The target is a PPOX class F420-dependent oxidoreductase from Actinomycetota.

Target sequence: MITDEKYARLTTYTRSGEAKTLPIWLADLGDGTCGFTTWSGSWKAKRLTNDPRVELQASDTRGHINEGSEPLTGTAIIAYDADFVRVRKAIQAKYGFEVTLIRLLVWLKTLFGGGGPSDCAIIITLQD

Starting nanobody, numbered sequentially along the chain: EVQLVESGGGLVQAGGSLRLSCVASGIDVSSNSLAWYRQPPGNERDWVATIARRYTQYADSVKGRFTVSRDNAKNTLYLQMNSLEPEDTATYYCWDFKNEIWGQGTLVTVSS

A model of the two together, with the target as the first chain:
Amino acid sequence: MITDEKYARLTTYTRSGEAKTLPIWLADLGDGTCGFTTWSGSWKAKRLTNDPRVELQASDTRGHINEGSEPLTGTAIIAYDADFVRVRKAIQAKYGFEVTLIRLLVWLKTLFGGGGPSDCAIIITLQD
Amino acid sequence: EVQLVESGGGLVQAGGSLRLSCVASGIDVSSNSLAWYRQPPGNERDWVATIARRYTQYADSVKGRFTVSRDNAKNTLYLQMNSLEPEDTATYYCWDFKNEIWGQGTLVTVSS
């Protein structure tokens, strides 16, 4: 299961069809979907507003795919409020201490006028 | 083989309604995530709506006017389009996320 991997490479697409990749944390949501939290102002969130196609593939922390892994295709939604909280809890359960450190760093950046903390979730339905 | 065939396009006045159909073969519409996209003349293909097992989602430009649905018995995806505007003029395609296949498209023209 890709949700058993520590990192996945997410592919999203620009309106013109150009693929953009980045490493993400990914948690199983227990209902046949998986997901992660992000900031709604990020480019990945904006791209998914325009085109919900995604690919996921097991990767290292830099997004280099793991040898022997296969890409999985799917579709994503952007979710807020209760669904955001649900995904945030799943990420916390899987990544624990690292989530606490990242929240602190993002909070500090927010105090200095940077980007914002996570405010939405990307929920992905993968195809078999 | 997987095949998607769209129909239901045509000429309609602004404010009118149309219902598009996408008949699928070689896949089970109930189990796949499916979407409608559209390509306005001279422009790129834009996402319109997605239906998956647990959710539907719409592009902001069509939210509240368009409804995606499926009829599992007929293995068909629908797009109900209400309150049509000239900006909705496009060729509409259905898309299967699993097999990454498009239909041939159906043209919708909305006149003012």

All structures and binding outcomes here were computed, and none was measured.

Under Thr50Leu, in the binder's CDR2, predicted affinity for the target fell sharply. The threonine had rested against target Thr75, and with leucine the complex could no longer be modelled with confidence. The longer side chain probably did not fit against that strand. The starting design remained the baseline.

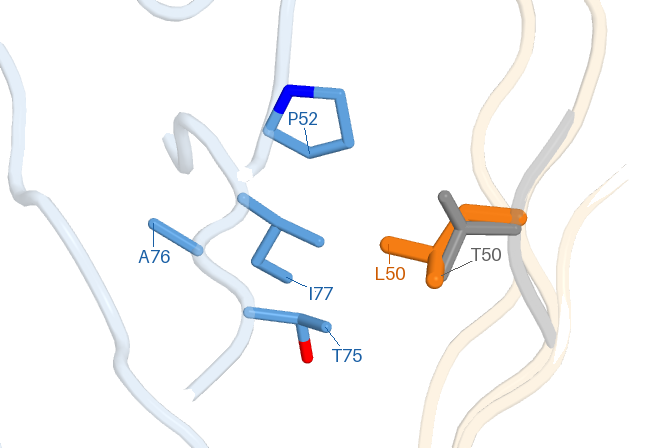
Thr50Leu near target Pro52, Thr75, Ala76 and Ile77, with the old side chain gray, the new one orange and target residues blue. In every panel, a dashed line is a polar contact in that particular model; the text follows the consensus of the predictions, so the two can differ.

In the second round, CDR2 was altered by Tyr55Gln, and the binder's predicted grip loosened greatly. The tyrosine had lain against target Ile77 while hydrogen bonding to Thr125 and the backbone of Thr75. The variant had no reliable placement and was dropped. Glutamine can form hydrogen bonds, but it offers no flat ring to lay against an isoleucine, which may have been the greater loss.

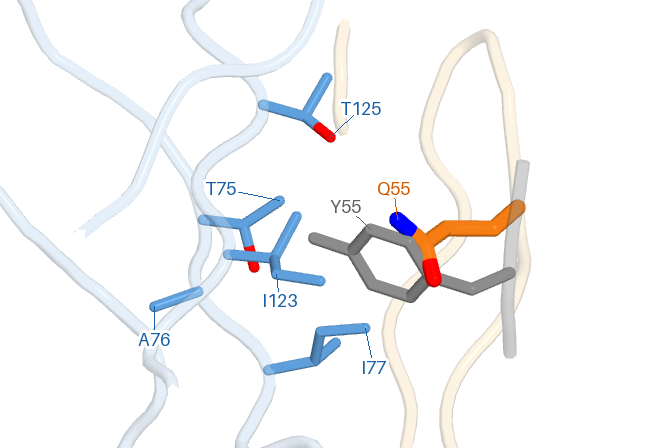
Tyr55Gln beside target Thr75, Ile77 and Thr125.

Next came Phe97Leu in CDR3, which badly hurt predicted binding. The phenylalanine had nestled among target Pro52, Arg53, Thr75 and Gln127, with a backbone hydrogen bond to Thr73. Leucine left the docking uncertain. Since it is also hydrophobic, the site seemed to need the ring's breadth and shape, and Phe97 stayed.

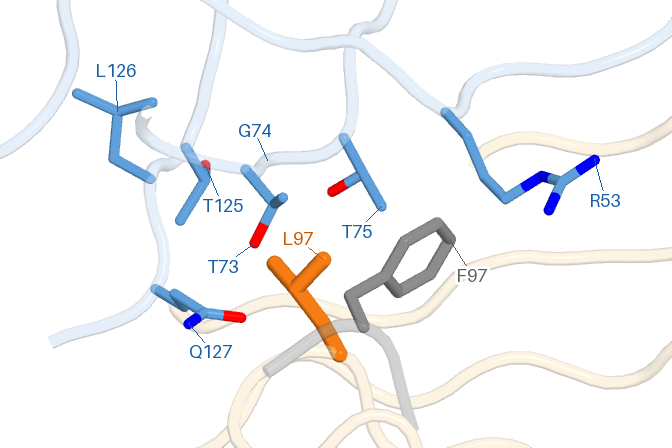
Phe97Leu among target Arg53, Thr73, Thr75 and Gln127.

With Asn99His, also in CDR3, computed affinity held about steady. Neither side chain made a lasting contact with the target, so there was apparently little to gain or lose. The baseline kept its asparagine.

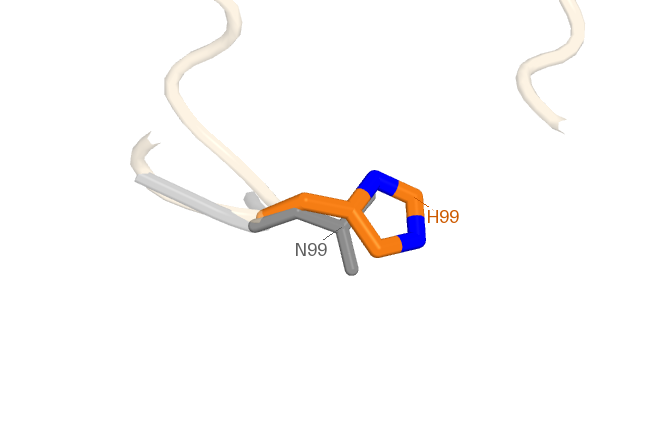
Asn99His, with no target residue near enough to draw.

Round five returned to CDR2 with Tyr55Glu, and the modelled hold on the target became far weaker. No dependable complex emerged to replace the one in which tyrosine met target Thr75, Ile77 and Thr125. Like glutamine, glutamate lacks a ring, and it would also bring a charge next to the nonpolar Ile77. It was discarded.

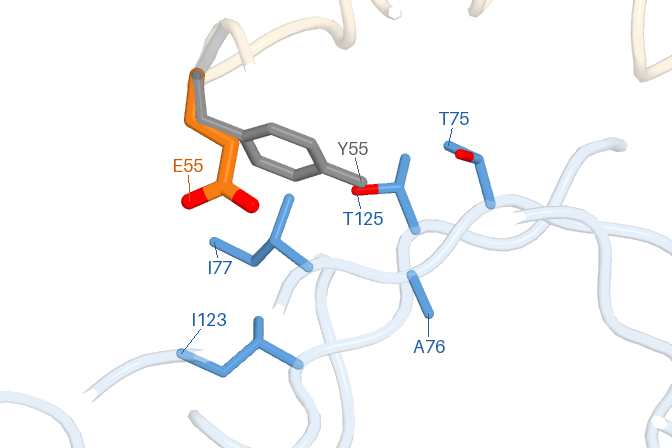
Tyr55Glu, laid onto the earlier design's pose, near target Thr75, Ile77 and Thr125.

Glu100Gln, in CDR3, helped predicted binding. The binder's glutamate had touched target Thr73 but sat close to the like charge of target Glu55. Glutamine, nearly the same shape but neutral, kept the Thr73 contact and presumably relieved the repulsion. This variant became the baseline.

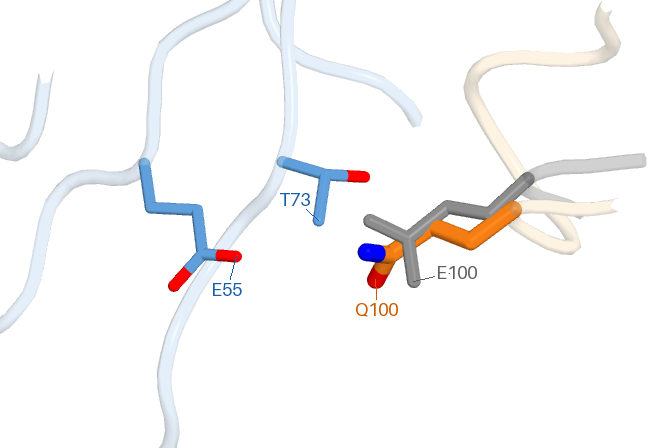
Glu100Gln beside target Glu55 and Thr73.

Under Ser31Ala in CDR1, Arg53Lys in CDR2 and Lys98Arg in CDR3, made together, expected affinity went up. Binder position 31 only grazed target Gln127, before and after. Binder position 53 gave up its faint contacts with target Gly32 and Thr125, and the neighboring Arg54 lost touch with target Asp31. Arg98 stayed against target Gln127, as the lysine had, and added a salt bridge to Asp128. That bridge was a plausible source of the gain, though no substitution was tested alone. All three were carried forward.

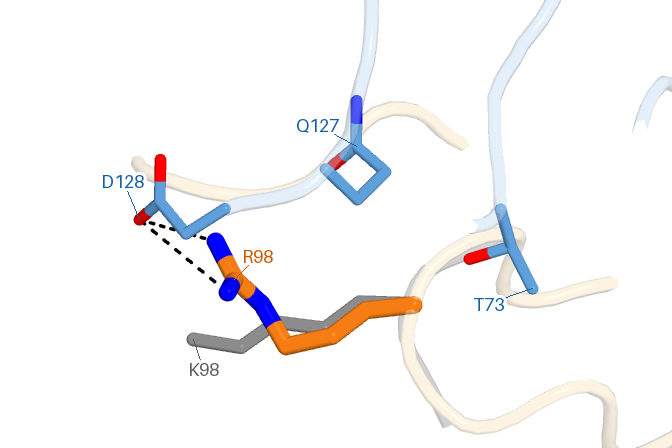
Lys98Arg near target Thr73, Gln127 and Asp128.

The base of CDR3 was then changed by Trp95Pro, which greatly loosened the predicted grip. The tryptophan had leaned on target Arg53, and the proline variant could not be placed reliably. Proline removes a backbone hydrogen bond donor and restricts the chain, so it may have distorted the loop that presents Phe97. The baseline was unchanged.

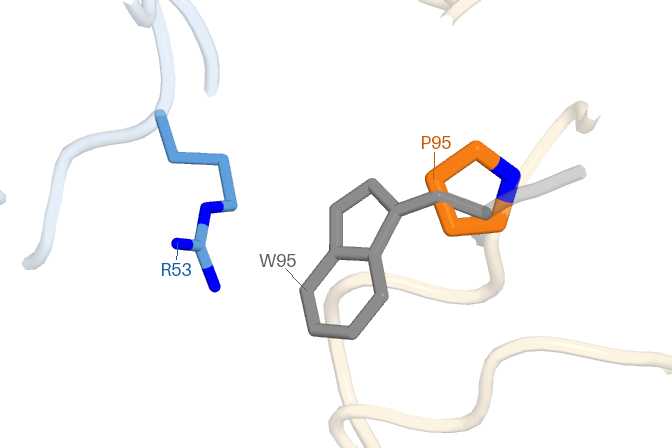
Trp95Pro beside target Arg53.

Round nine tested Gln100Lys, which hurt computed binding. In the current baseline, Gln100 hydrogen bonded to target Glu55 and touched Thr73. Lysine kept the Thr73 contact and formed a salt bridge with Glu55, so the contacts did not explain the decline. Glutamine was retained.

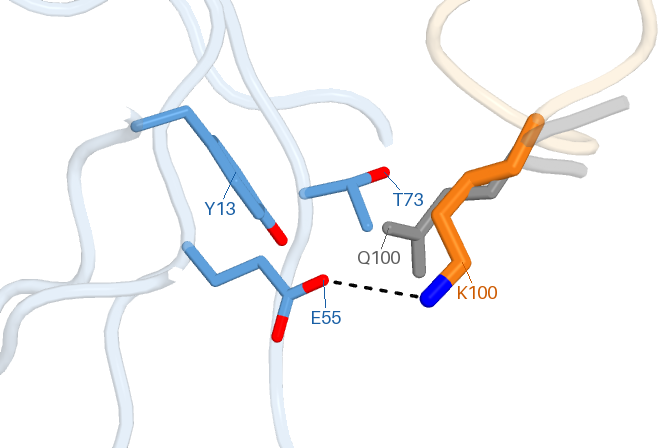
Gln100Lys near target Tyr13, Glu55 and Thr73.

With Trp95Asp, predicted affinity rose. Where the indole had rested against target Arg53, the aspartate made a salt bridge, suggesting that this arginine could be served by an opposite charge without a large ring. The interface also shifted. Binder Asp96 gained a backbone hydrogen bond to target Gln127, Ser33 lost its side-chain bond to the same residue, and Gln100 came away from target Thr73. Asp95 joined the baseline.

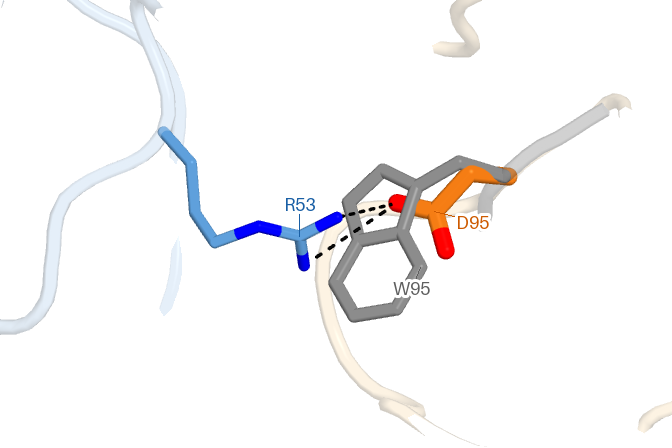
Trp95Asp beside target Arg53.

The binder next received Tyr55Pro, Asp95Trp and Arg98Tyr together, and its modelled grip slackened drastically. The baseline had Tyr55 on target Ile77, Asp95 paired with target Arg53, and Arg98 against Gln127 and paired with Asp128. The variant, which had no trustworthy docking, gave up the ring at 55 and the charges for both salt bridges. The loss could not be assigned to any one substitution, and none was kept.

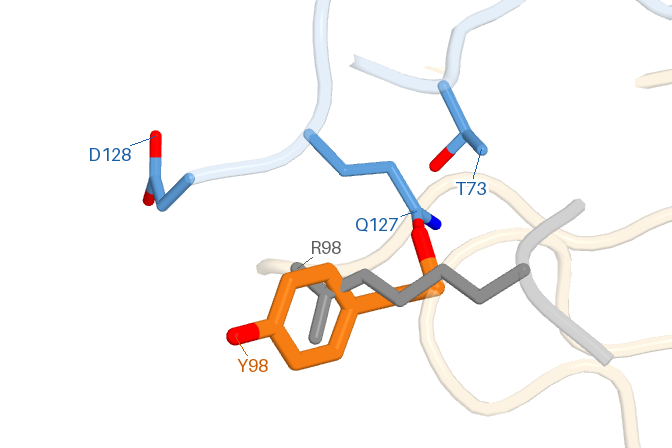
Arg98Tyr near target Thr73, Gln127 and Asp128.

Gln57Asn, in CDR2, was predicted to hurt binding severely. The glutamine had only brushed target Pro52, Ala76 and Ile77, yet shortening it by one methylene left the complex poorly defined. Such light contacts hardly accounted for so large an effect. Gln57 stayed.

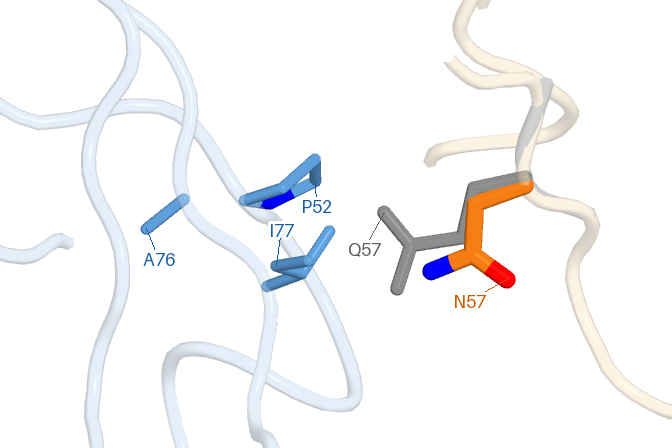
Gln57Asn, laid onto the earlier design's pose, near target Pro52, Ala76 and Ile77.

Under the combination of Thr50Asn, Asp95Asn and Asn99Gly, computed affinity dropped steeply. Binder Thr50 had lightly touched target Pro52 and Thr75, while Asp95 had paired with target Arg53 and Asn99 had skimmed it. The variant found no convincing position and was set aside. Losing the charge at 95, loosening the loop with glycine or disturbing the fit at 50 could each have contributed.

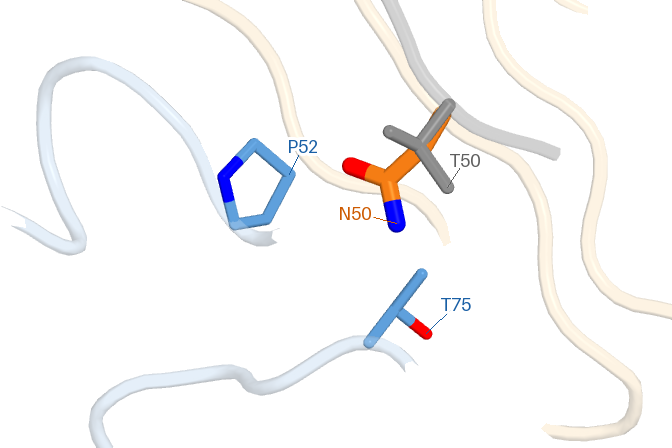
Thr50Asn beside target Pro52 and Thr75.

In round fourteen the binder was altered by Ser33Asp in CDR1 and Asn99Ile in CDR3, leaving its predicted hold much looser. Ser33 had hydrogen bonded through its backbone to target Gln127, and Asn99 had been at the fringe of target Arg53. The new complex was too uncertain to read. A larger, charged residue might have crowded the approach to Gln127, or isoleucine might have suited the arginine poorly. Neither was adopted.

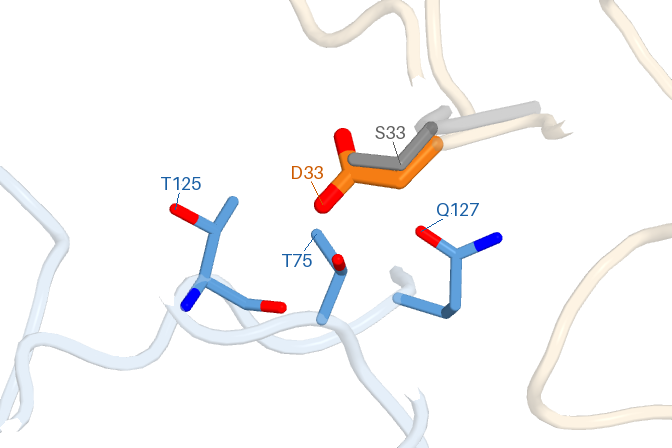
Ser33Asp, laid onto the earlier design's pose, near target Thr75, Thr125 and Gln127.

Asn99His and Gln100Lys were then evaluated as a pair, which helped predicted binding. His99 lay against target Arg53 and hydrogen bonded to it, where asparagine had scarcely reached it. Position 100 had no persistent target contact as either residue. Elsewhere, binder Trp47 gained contact with target Asp51, Phe97 with Pro52 and Arg98 with Thr73, while the Asp95 salt bridge and the backbone bond from Phe97 to Thr73 disappeared.

On earlier baselines, His99 alone had made little predicted difference and Lys100 alone had been unfavorable. The loop seemed to have resettled around target Arg53, but whether that depended on the pairing or on intervening substitutions such as Asp95 was unresolved. Both went into the baseline.

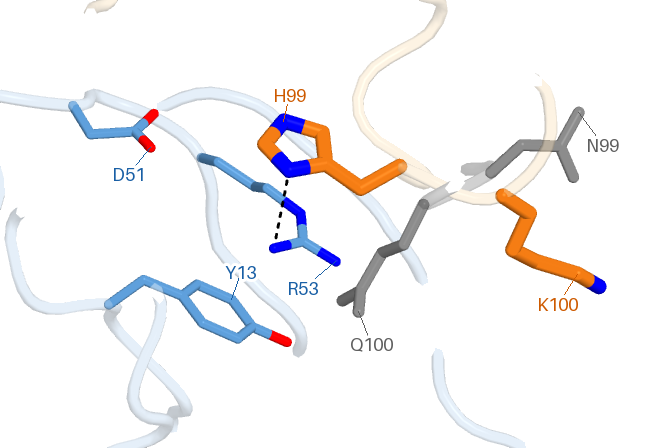
Asn99His and Gln100Lys near target Tyr13, Asp51 and Arg53.

With Ala31Ser, Ser33Ala and Arg98Tyr together, expected affinity went far down. Binder Ala31 had made no regular contact, and Ser33 had its backbone bond to target Gln127. Arg98 had lain against target Thr73 and Gln127, with a backbone bond to target Arg53. The variant could not be docked with any certainty and was not kept. Tyr98 had also been part of a large predicted loss in round eleven, which made it a suspect, but it was never tested alone.

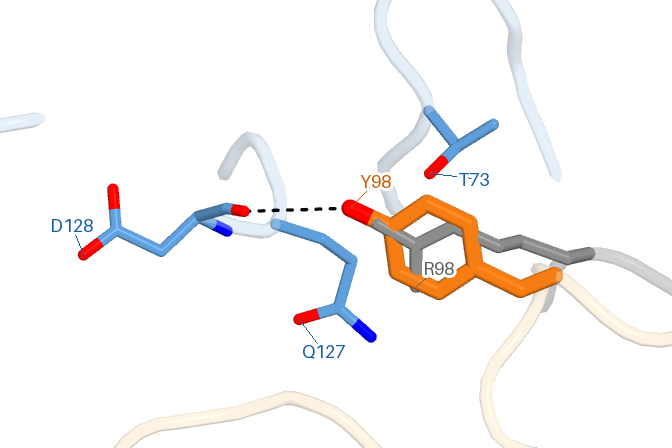
Arg98Tyr beside target Thr73, Gln127 and Asp128.

CDR2 was altered by Tyr55His, and the computed grip loosened. By now the tyrosine's only steady contact was with target Ile77, and histidine preserved it. The decline was milder than those with glutamine or glutamate on the starting design. This fitted the idea that a flat ring mattered here, with the smaller, more polar imidazole a poorer partner for isoleucine. Tyr55 remained.

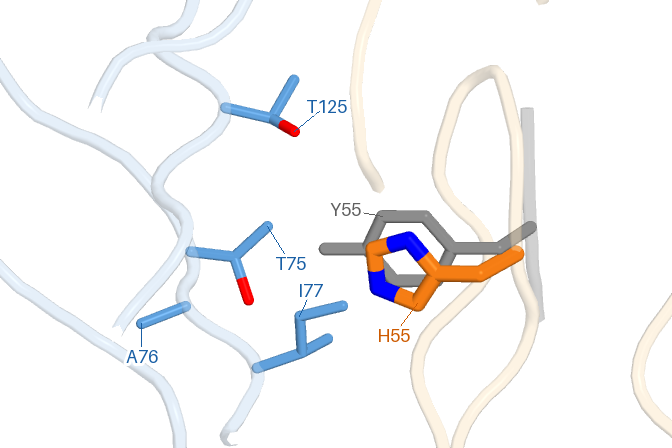
Tyr55His near target Thr75, Ala76, Ile77 and Thr125.

The best design overall came from round fifteen and carried Ser31Ala, Arg53Lys, Trp95Asp, Lys98Arg, Asn99His and Glu100Lys. It was predicted to bind far better than the start, with a confidently modelled interface.

Final sequence: EVQLVESGGGLVQAGGSLRLSCVASGIDVSANSLAWYRQPPGNERDWVATIAKRYTQYADSVKGRFTVSRDNAKNTLYLQMNSLEPEDTATYYCDDFRHKIWGQGTLVTVSS

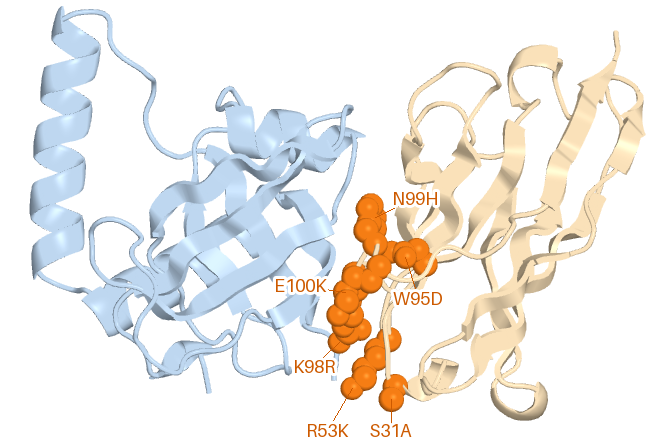
The final complex, with the target pale blue, the binder pale orange and the side chains that differ from the start as orange spheres.

Taken together, the predictions favored a binder whose CDR3 gathered around target Arg53. They preferred phenylalanine at 97, against target Pro52, Arg53 and Thr75, supported by arginine at 98 along Thr73 and Gln127 and histidine at 99 on Arg53, although those two were adopted only in combinations. Aspartate was favored at 95, even though its salt bridge did not persist. At 100, removing the negative charge near target Glu55 helped, while the value of lysine depended on context.

In CDR2, the predictions favored tyrosine at 55 over target Ile77, with threonine kept at 50 and glutamine at 57. Backbone bonds from binder Ser33 and Asp96 held target Gln127. Other contacts in the final model were never probed by substitution: binder Asn32 with the backbone of target Asp128, Arg54 with Asp31, and the framework's Tyr37 with Asp51, Glu44 with Ser16 and Trp47 with Asn50, Asp51 and Pro52.

The models argued against giving up the aromatic ring at binder position 55 or 97, placing leucine at 50 or proline at 95, and shortening Gln57. Less certainly, they disfavored tyrosine at 98 and replacing Ser33.